Editing a nanobody against a Bradyrhizobium proteic killer suppression protein

The target is a proteic killer suppression protein from Bradyrhizobium, or possibly one domain of it.

Target sequence: MIRNFKGKFAEPILQGRRVPKGFPANLAKVARRKLIMVDAATFLEALNSPPGNRLEALRGDLAGKHSIRINDQWRVVFRWTDAGPEDVEMIDYH

The binder is a nanobody (VHH), which starts as: QVQLVESGGGLVQPGGSLRLSCAASGFTISDYIFNWYRQVPGQGLEWVTSILLDGFEMYADSVKGRFTVSRDNPKSTVSLQMNSLKPEDTGVYYCMAREFFRRRKRHWGQGTQVTVSS

The predicted pose of the binder on its target:
Amino acid sequence: MIRNFKGKFAEPILQGRRVPKGFPANLAKVARRKLIMVDAATFLEALNSPPGNRLEALRGDLAGKHSIRINDQWRVVFRWTDAGPEDVEMIDYH
Amino acid sequence: QVQLVESGGGLVQPGGSLRLSCAASGFTISDYIFNWYRQVPGQGLEWVTSILLDGFEMYADSVKGRFTVSRDNPKSTVSLQMNSLKPEDTGVYYCMAREFFRRRKRHWGQGTQVTVSS
Repeated sequence: MIRNFKGKFAEPILQGRRVPKGFPANLAKVARRKLIMVDAATFLEALNSPPGNRLEALRGDLAGKHSIRINDQWRVVFRWTDAGPEDVEMIDYH
Repeated sequence: QVQLVESGGGLVQPGGSLRLSCAASGFTISDYIFNWYRQVPGQGLEWVTSILLDGFEMYADSVKGRFTVSRDNPKSTVSLQMNSLKPEDTGVYYCMAREFFRRRKRHWGQGTQVTVSS
């Protein structure tokens, strides 16, 4: 269960609200599905399915976080904790 | 009144199959995530599987490939097909429905016993 969000995109999209400026409106349905997967996951490894998620541990400035893909450009990024996913946000990862 | 009622548990030999059902009443299930949990004697609740609003399925590694979750929104039911059952699958199986936006609204069934034994 998601504990908190970062940025302007994830929470409104998850709630089915109007798509914030700066996020591609045509990705909103896919993004919402990915966010629901993150919220529903009991263990991090559950997010390895489907394979198109391409669950990845991030490095550098995002060390300690993971991502799953929305498409080739956009990702859901989060920090996994025993209490659930934290700092859940959507990032343009180009 | 919101209610979830599990059924379909029973005694089965190793390698056998069971189909659990979760019948929902008092709410429209289309906006809910459904989960199956199991209580193994002497341990806490173990997550087994989830089915999302759009029918996407998630599984614990211990059951992947053997269990299949499904939902039938018009019939207000969620099902768990359990194949190739093992003694380790023994426990009380609970259905839980959770609203996505309203995380404090969780609905639990009373559970159904599954026993896998020779």

The site centers on helical target residues: L14 and Q15, the run of R32, R33, I36, M37, D39 and A40, and A46 to N48. Loop residues, including M1 to R3, T42, F43, S49 and P50, and the strand residue F5 complete it. Numbering is sequential along each chain and follows no antibody scheme.

All structures and effects on binding here are computed, not measured, and reflect how a structure prediction model judges the interface. Each variant is built on the baseline, the best design so far, and compared with it.

Variant 1. F100E/R103H changes two CDR3 residues: F100, which rests against target L14, and R103, which only grazes target M1. The variant ranks worse and is set aside. The model cannot place it reliably, so there are no new contacts to read. A charged glutamate beside a leucine is a plausible cost, but the two edits cannot be separated here.

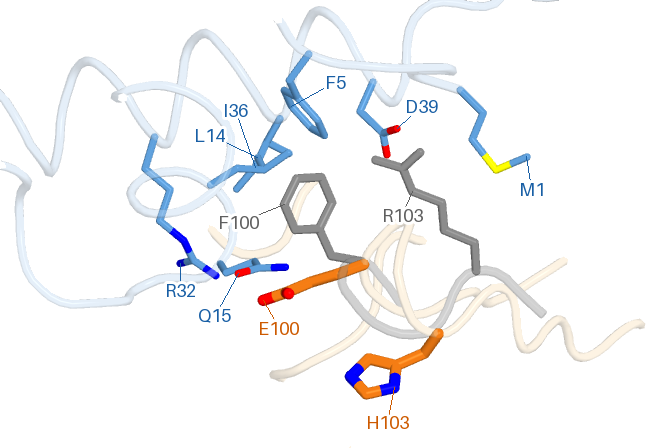
F100E/R103H laid onto the earlier design's pose near target M1, L14, I36 and D39, with old side chains gray, new ones orange and target residues blue. Dashes in these pictures mark polar contacts in a single prediction; the text counts only contacts that most of the models share.

Variant 2. F101G removes the neighboring CDR3 ring, which lies against target L14 and Q15. This comes out behind in the prediction, and the baseline stays. No dependable pose emerges. Glycine offers no side chain to cover L14 and also loosens the backbone, either of which could unsettle the loop.

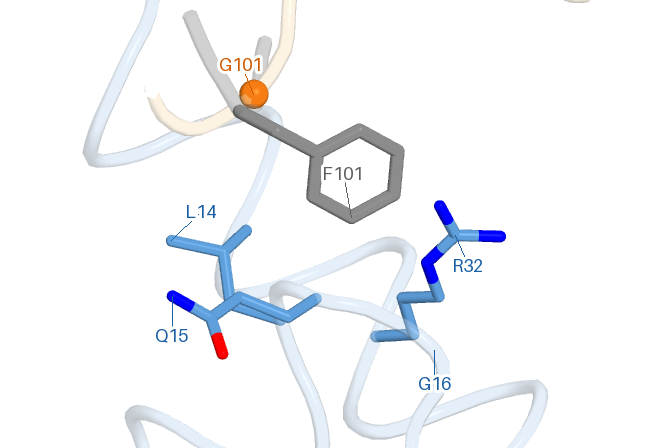
F101G, with target L14, Q15, G16 and R32.

Variant 3. F56P/F101L replaces CDR2 F56, which touches target M37, S49 and P50, along with F101, the partner of target L14 and Q15. The variant ranks about level and is not kept. L101 retains both contacts, while P56 sits against target R33 and M37. Binder M58 gains target M37, and binder D54 loses its salt bridge to target R33. Leucine seems able to do the ring's job at 101, although gains and losses could be cancelling.

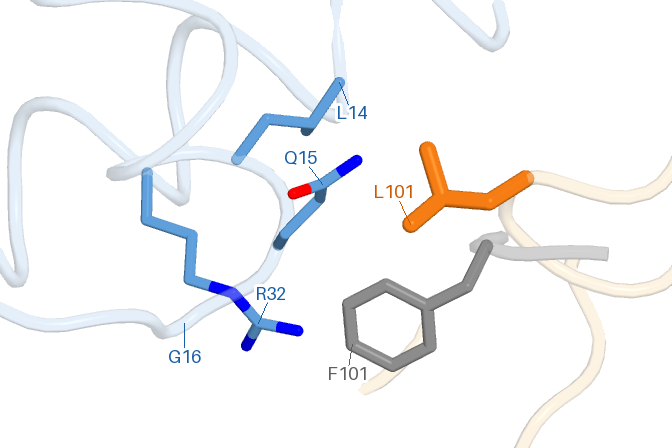
F101L, with target L14, Q15, G16 and R32.

Variant 4. F100N puts a small polar amide in place of the ring that meets target L14. It scores below the baseline and is dropped. The model finds no convincing placement. Since this edit stands alone and adds no charge, it suggests that losing nonpolar surface at 100 is enough to weaken predicted binding.

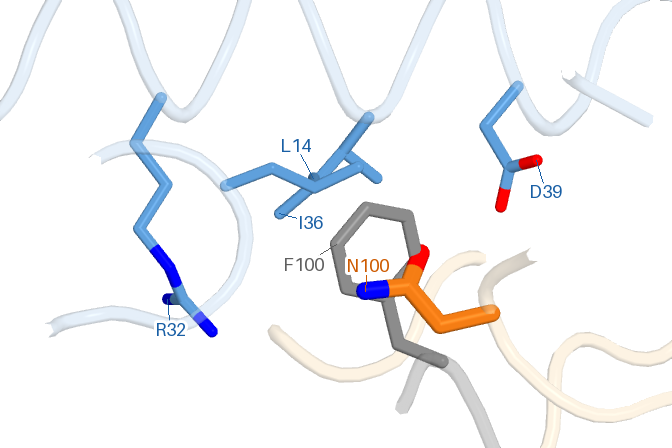
F100N, with target L14, R32, I36 and D39.

Variant 5. R98S shortens a CDR3 arginine that holds target D39 through a salt bridge and a hydrogen bond to its backbone. The variant falls behind in the prediction, leaving the baseline unchanged. Its pose is uncertain. Serine has neither the charge nor the reach of arginine, so it probably gives up both links.

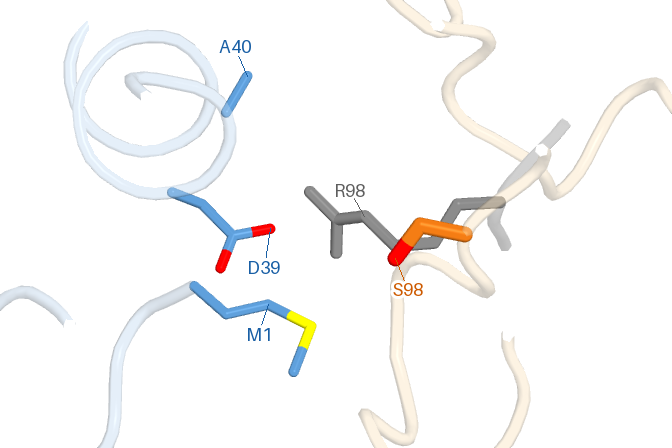
R98S, with target M1, D39 and A40.

Variant 6. D54E lengthens the CDR2 acid that forms a salt bridge with target R33. It ranks better and becomes the baseline. E54, however, only brushes R33, so the contacts do not explain the gain. The longer side chain may simply sit more comfortably near target R32 and R33 while keeping a complementary charge.

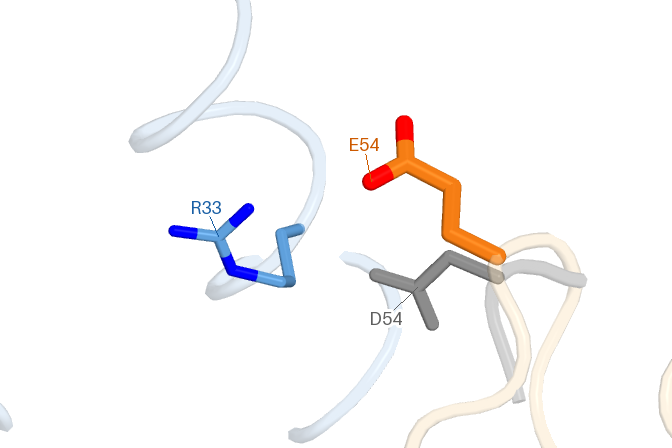
D54E, with target R33.

Variant 7. R98Y tries a large aromatic residue in place of the arginine paired with target D39. The result scores below the baseline and is discarded. Again the model cannot settle on a pose. Tyrosine has bulk and can donate a hydrogen bond, but it is neutral. Together with serine, it suggests that D39 calls for the positively charged end of arginine.

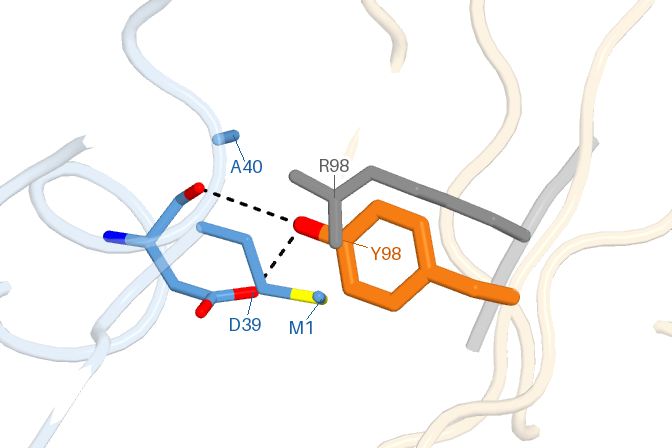
R98Y, with target M1, D39 and A40.

Variant 8. R102D reverses the charge of a CDR3 residue that, in the current baseline, makes a salt bridge with target E11. The variant comes out far behind in the prediction and is not carried forward. It has no trustworthy pose. With the loop arranged as it is here, the edit would turn an attraction into a repulsion between two acids, a likely cause that depends on 102 facing E11.

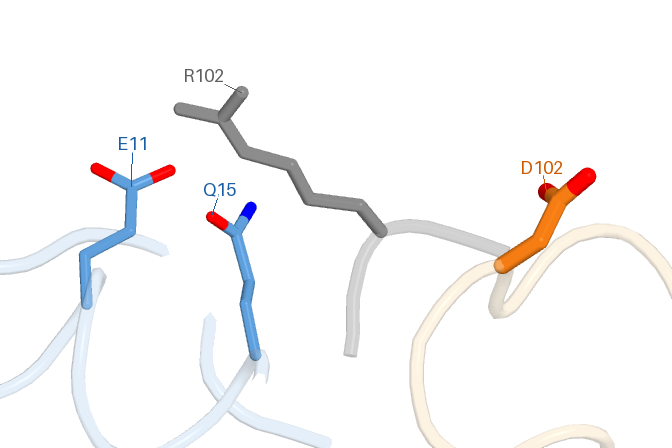
R102D laid onto the earlier design's pose, with target E11 and Q15.

Variant 9. F100L/F101L swaps both CDR3 rings for leucines. In the baseline, F100 touches target L14, while F101 spreads across target I2, F5, E11, L14 and Q15 and makes a backbone hydrogen bond to D39. The pair scores above the baseline and replaces it. L100 now reaches target I36 and D39 as well as L14. L101 touches I2, L14 and D39 and keeps the hydrogen bond. Smaller nonpolar side chains may let the loop nestle between the helices, though neither edit can take the credit alone.

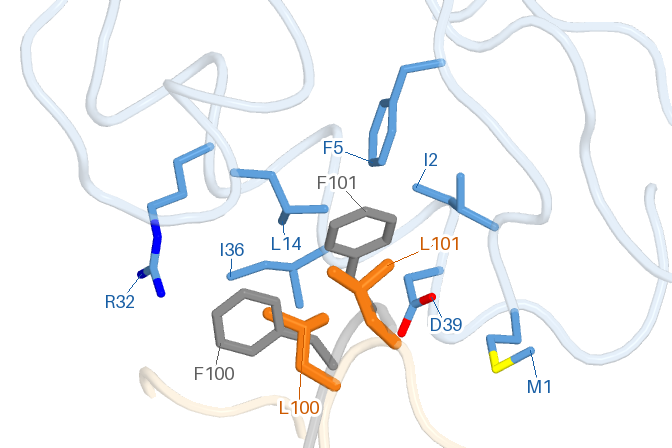
F100L/F101L, with target M1, I2, F5, L14, R32, I36 and D39.

Variant 10. F34M alters a CDR1 residue that has no consistent contact with the target. The ranking is essentially unchanged, so F34 stays. M34 does not engage the target either, but contacts shuffle elsewhere. Binder F56 trades target R33 for M37 and P50, binder E54 loses a salt bridge it had with target R32, and binder M58 leaves target M37. Contacts can evidently move without changing the overall verdict.

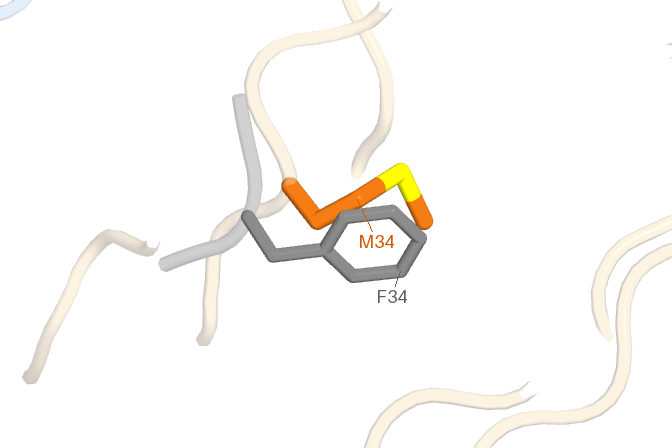
F34M, with no target residue close enough to be drawn.

Variant 11. R103M removes the charge from a CDR3 residue that now lies against target M1. It ties with the baseline, near enough, and is not adopted. M103 keeps the M1 contact. That contact probably needs only the carbon portion of the side chain, with the positive charge adding little overall.

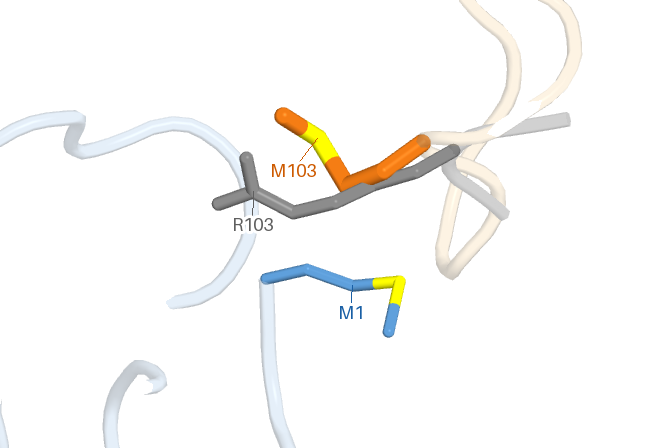
R103M, with target M1.

Variant 12. I33F enlarges the CDR1 residue that sits against target A40. This ranks worse, and isoleucine is retained. F33 still touches A40, but binder M58 loses its contact with target A41. A broad, rigid ring may fit poorly over this alanine and nudge the neighboring surfaces apart.

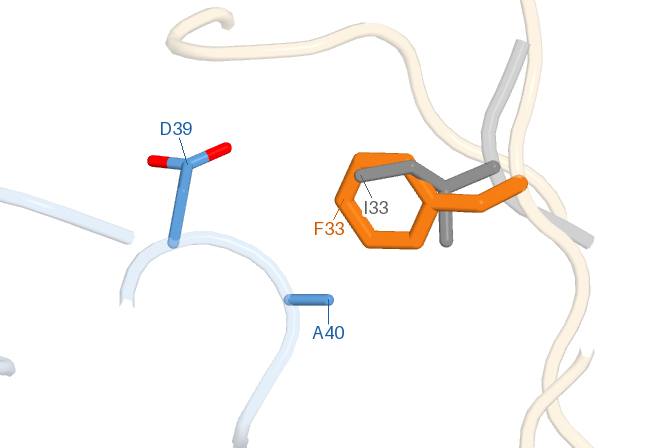
I33F, with target D39 and A40.

Variant 13. R102V puts a small nonpolar residue at a CDR3 position that, in this baseline, only skims target M1. The prediction shows no real change, and the baseline holds. V102 skims M1 just as lightly. The salt bridge to target E11 seen before the two leucines arrived is absent, which probably explains why the arginine can now go at no cost.

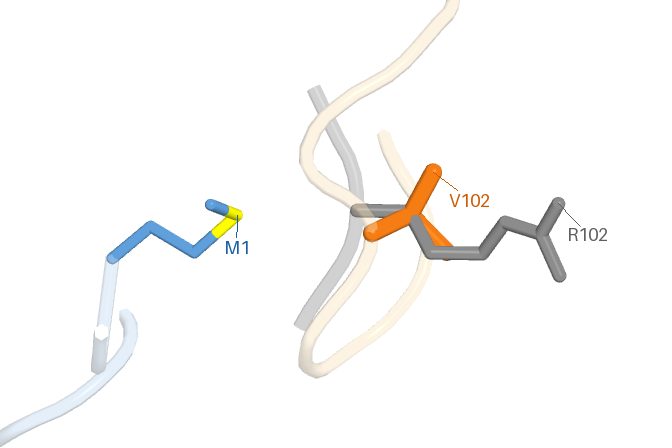
R102V, with target M1.

Variant 14. R98F/L100D/R102H/R103M rewrites much of CDR3. R98 pairs with target D39, L100 contacts target L14, I36 and D39, R102 grazes target M1, and R103 rests on it. The variant scores far below the baseline and is dropped. The model gives it no credible placement. Blame cannot be assigned exactly, but R103M was neutral alone and 102 has just accepted valine. The likelier causes are losing R98 and putting an acid among nonpolar residues next to D39.

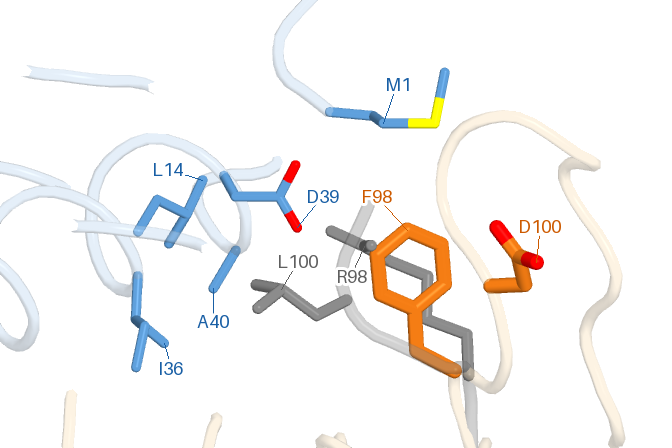
R98F/L100D laid onto the earlier design's pose, with target M1, L14, I36, D39 and A40.

Variant 15. F56I trims a CDR2 ring whose only target partner in this baseline is R33. It comes out ahead in the prediction and is the new baseline. I56 touches target R33, I36 and M37. Binder L52 gains target A40 and binder E54 gains a backbone hydrogen bond with target R33, while binder M58 loses target A41. The compact, branched side chain seems to let CDR2 lie more snugly along the helix.

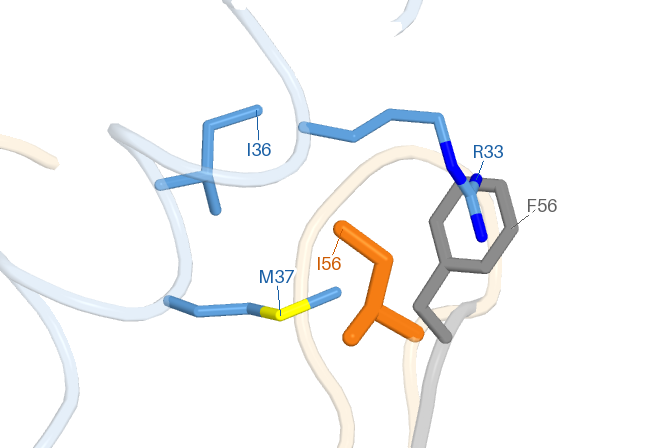
F56I, with target R33, I36 and M37.

Variant 16. L52H places a polar ring at the CDR2 position that covers target I36, M37 and A40. It ranks far worse, so leucine stays. H52 keeps I36 and A40 and adds a hydrogen bond to target D39, but it loses M37 and the whole pose shifts. Binder I33, W47 and M58 leave target A40, A46 and L47 respectively, while other contacts form, including binder W47 with target T42. The new hydrogen bond apparently cannot pay for disturbing a well-fitted nonpolar patch.

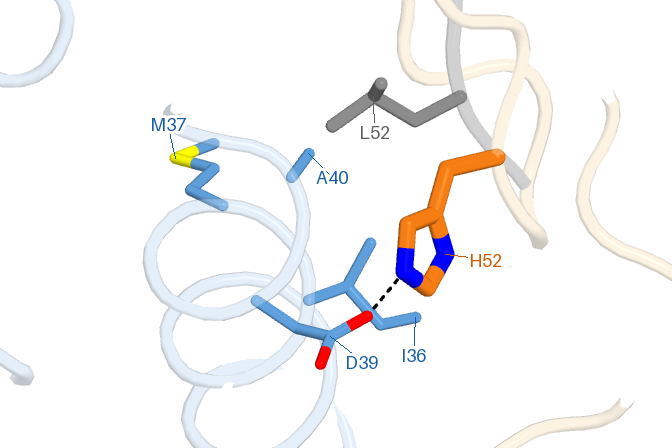
L52H, with target I36, M37, D39 and A40.

Variant 17. I33M returns to the CDR1 residue against target A40, this time with an unbranched side chain. The variant scores above the baseline and takes its place. M33 touches the same alanine, so the contacts alone do not account for the improvement. Methionine's flexibility may allow a fit that branched isoleucine and rigid phenylalanine cannot reach.

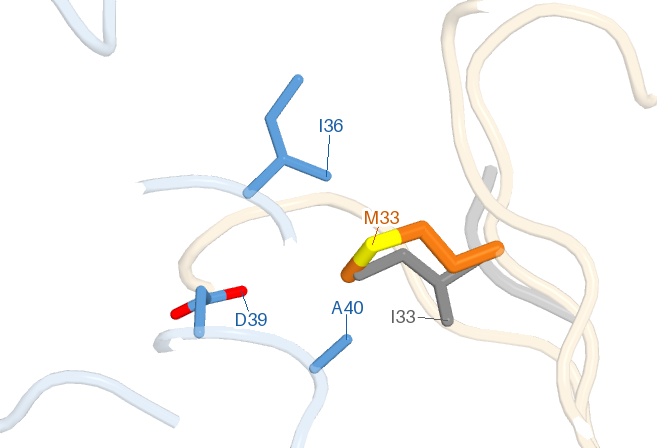
I33M, with target I36, D39 and A40.

Variant 18. S30E/R102D/R103D/R106P makes the binder considerably more negative. S30 in CDR1 and R106 in CDR3 have no lasting target contacts, and R102 grazes target M1. R103 lies against M1 and hydrogen-bonds to the backbone of target A83, but also sits close to the like charge of target R3. The variant ranks better and is kept. D103 retains M1, gives up the A83 bond and forms a salt bridge with R3. D102 still only grazes M1, and E30 and P106 stay clear of the target. Turning repulsion into attraction at R3 is the most visible explanation, though no variant isolates it. R102D, so costly in variant 8, is tolerated in this combination, probably because 102 no longer pairs with target E11.

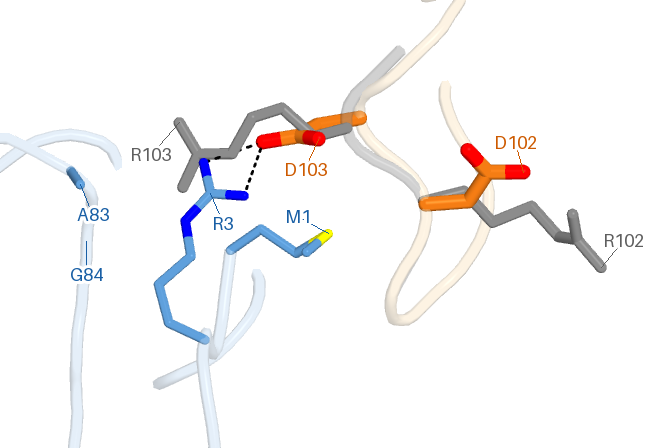
R102D/R103D, with target M1, R3, A83 and G84.

The best design overall is variant 18, which carries S30E/I33M/D54E/F56I/F100L/F101L/R102D/R103D/R106P. It ranks far better than the starting nanobody, and the model is confident in its predicted interface.

Final sequence: QVQLVESGGGLVQPGGSLRLSCAASGFTIEDYMFNWYRQVPGQGLEWVTSILLEGIEMYADSVKGRFTVSRDNPKSTVSLQMNSLKPEDTGVYYCMARELLDDRKPHWGQGTQVTVSS

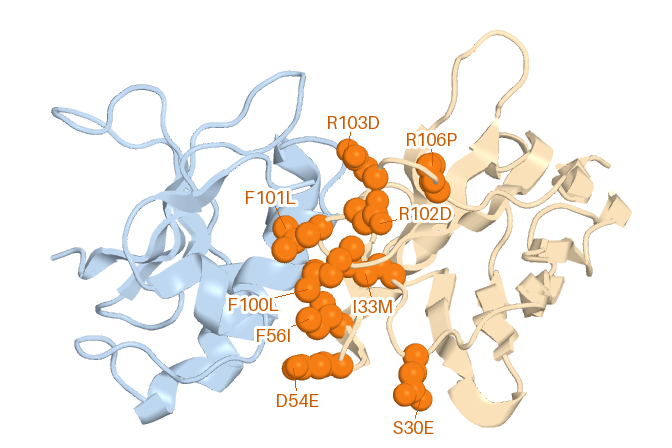
The whole final complex, with the target pale blue, the binder pale orange and side chains that differ from the start shown as orange spheres.

For this target, the predictions favor a binder that holds target D39 and covers the nonpolar surface on either side. Binder R98 supplies the salt bridge and a hydrogen bond, and the backbone of binder L101 adds another. Leucines at binder 100 and 101 together cover target F5, L14 and I36. Across target I36, M37 and A40, the preferred binder residues are leucine at 52, isoleucine at 56 and methionine at 33. Binder W47 and M58 extend the interface over target F43, A46 and L47, and Y59 makes a backbone hydrogen bond with target S49, although none of these three was edited.

At the edges, the predictions favor acids facing the target's arginines: binder E54 beside R32 and R33 and, less certainly, binder D103 beside R3. They disfavor replacing binder R98, putting a polar residue at 52 or 100, reducing 101 to glycine, or placing a bulky ring at 33. An acid at binder 102 is best avoided when that position faces target E11, so a charge should always be judged against its neighbors in the current pose.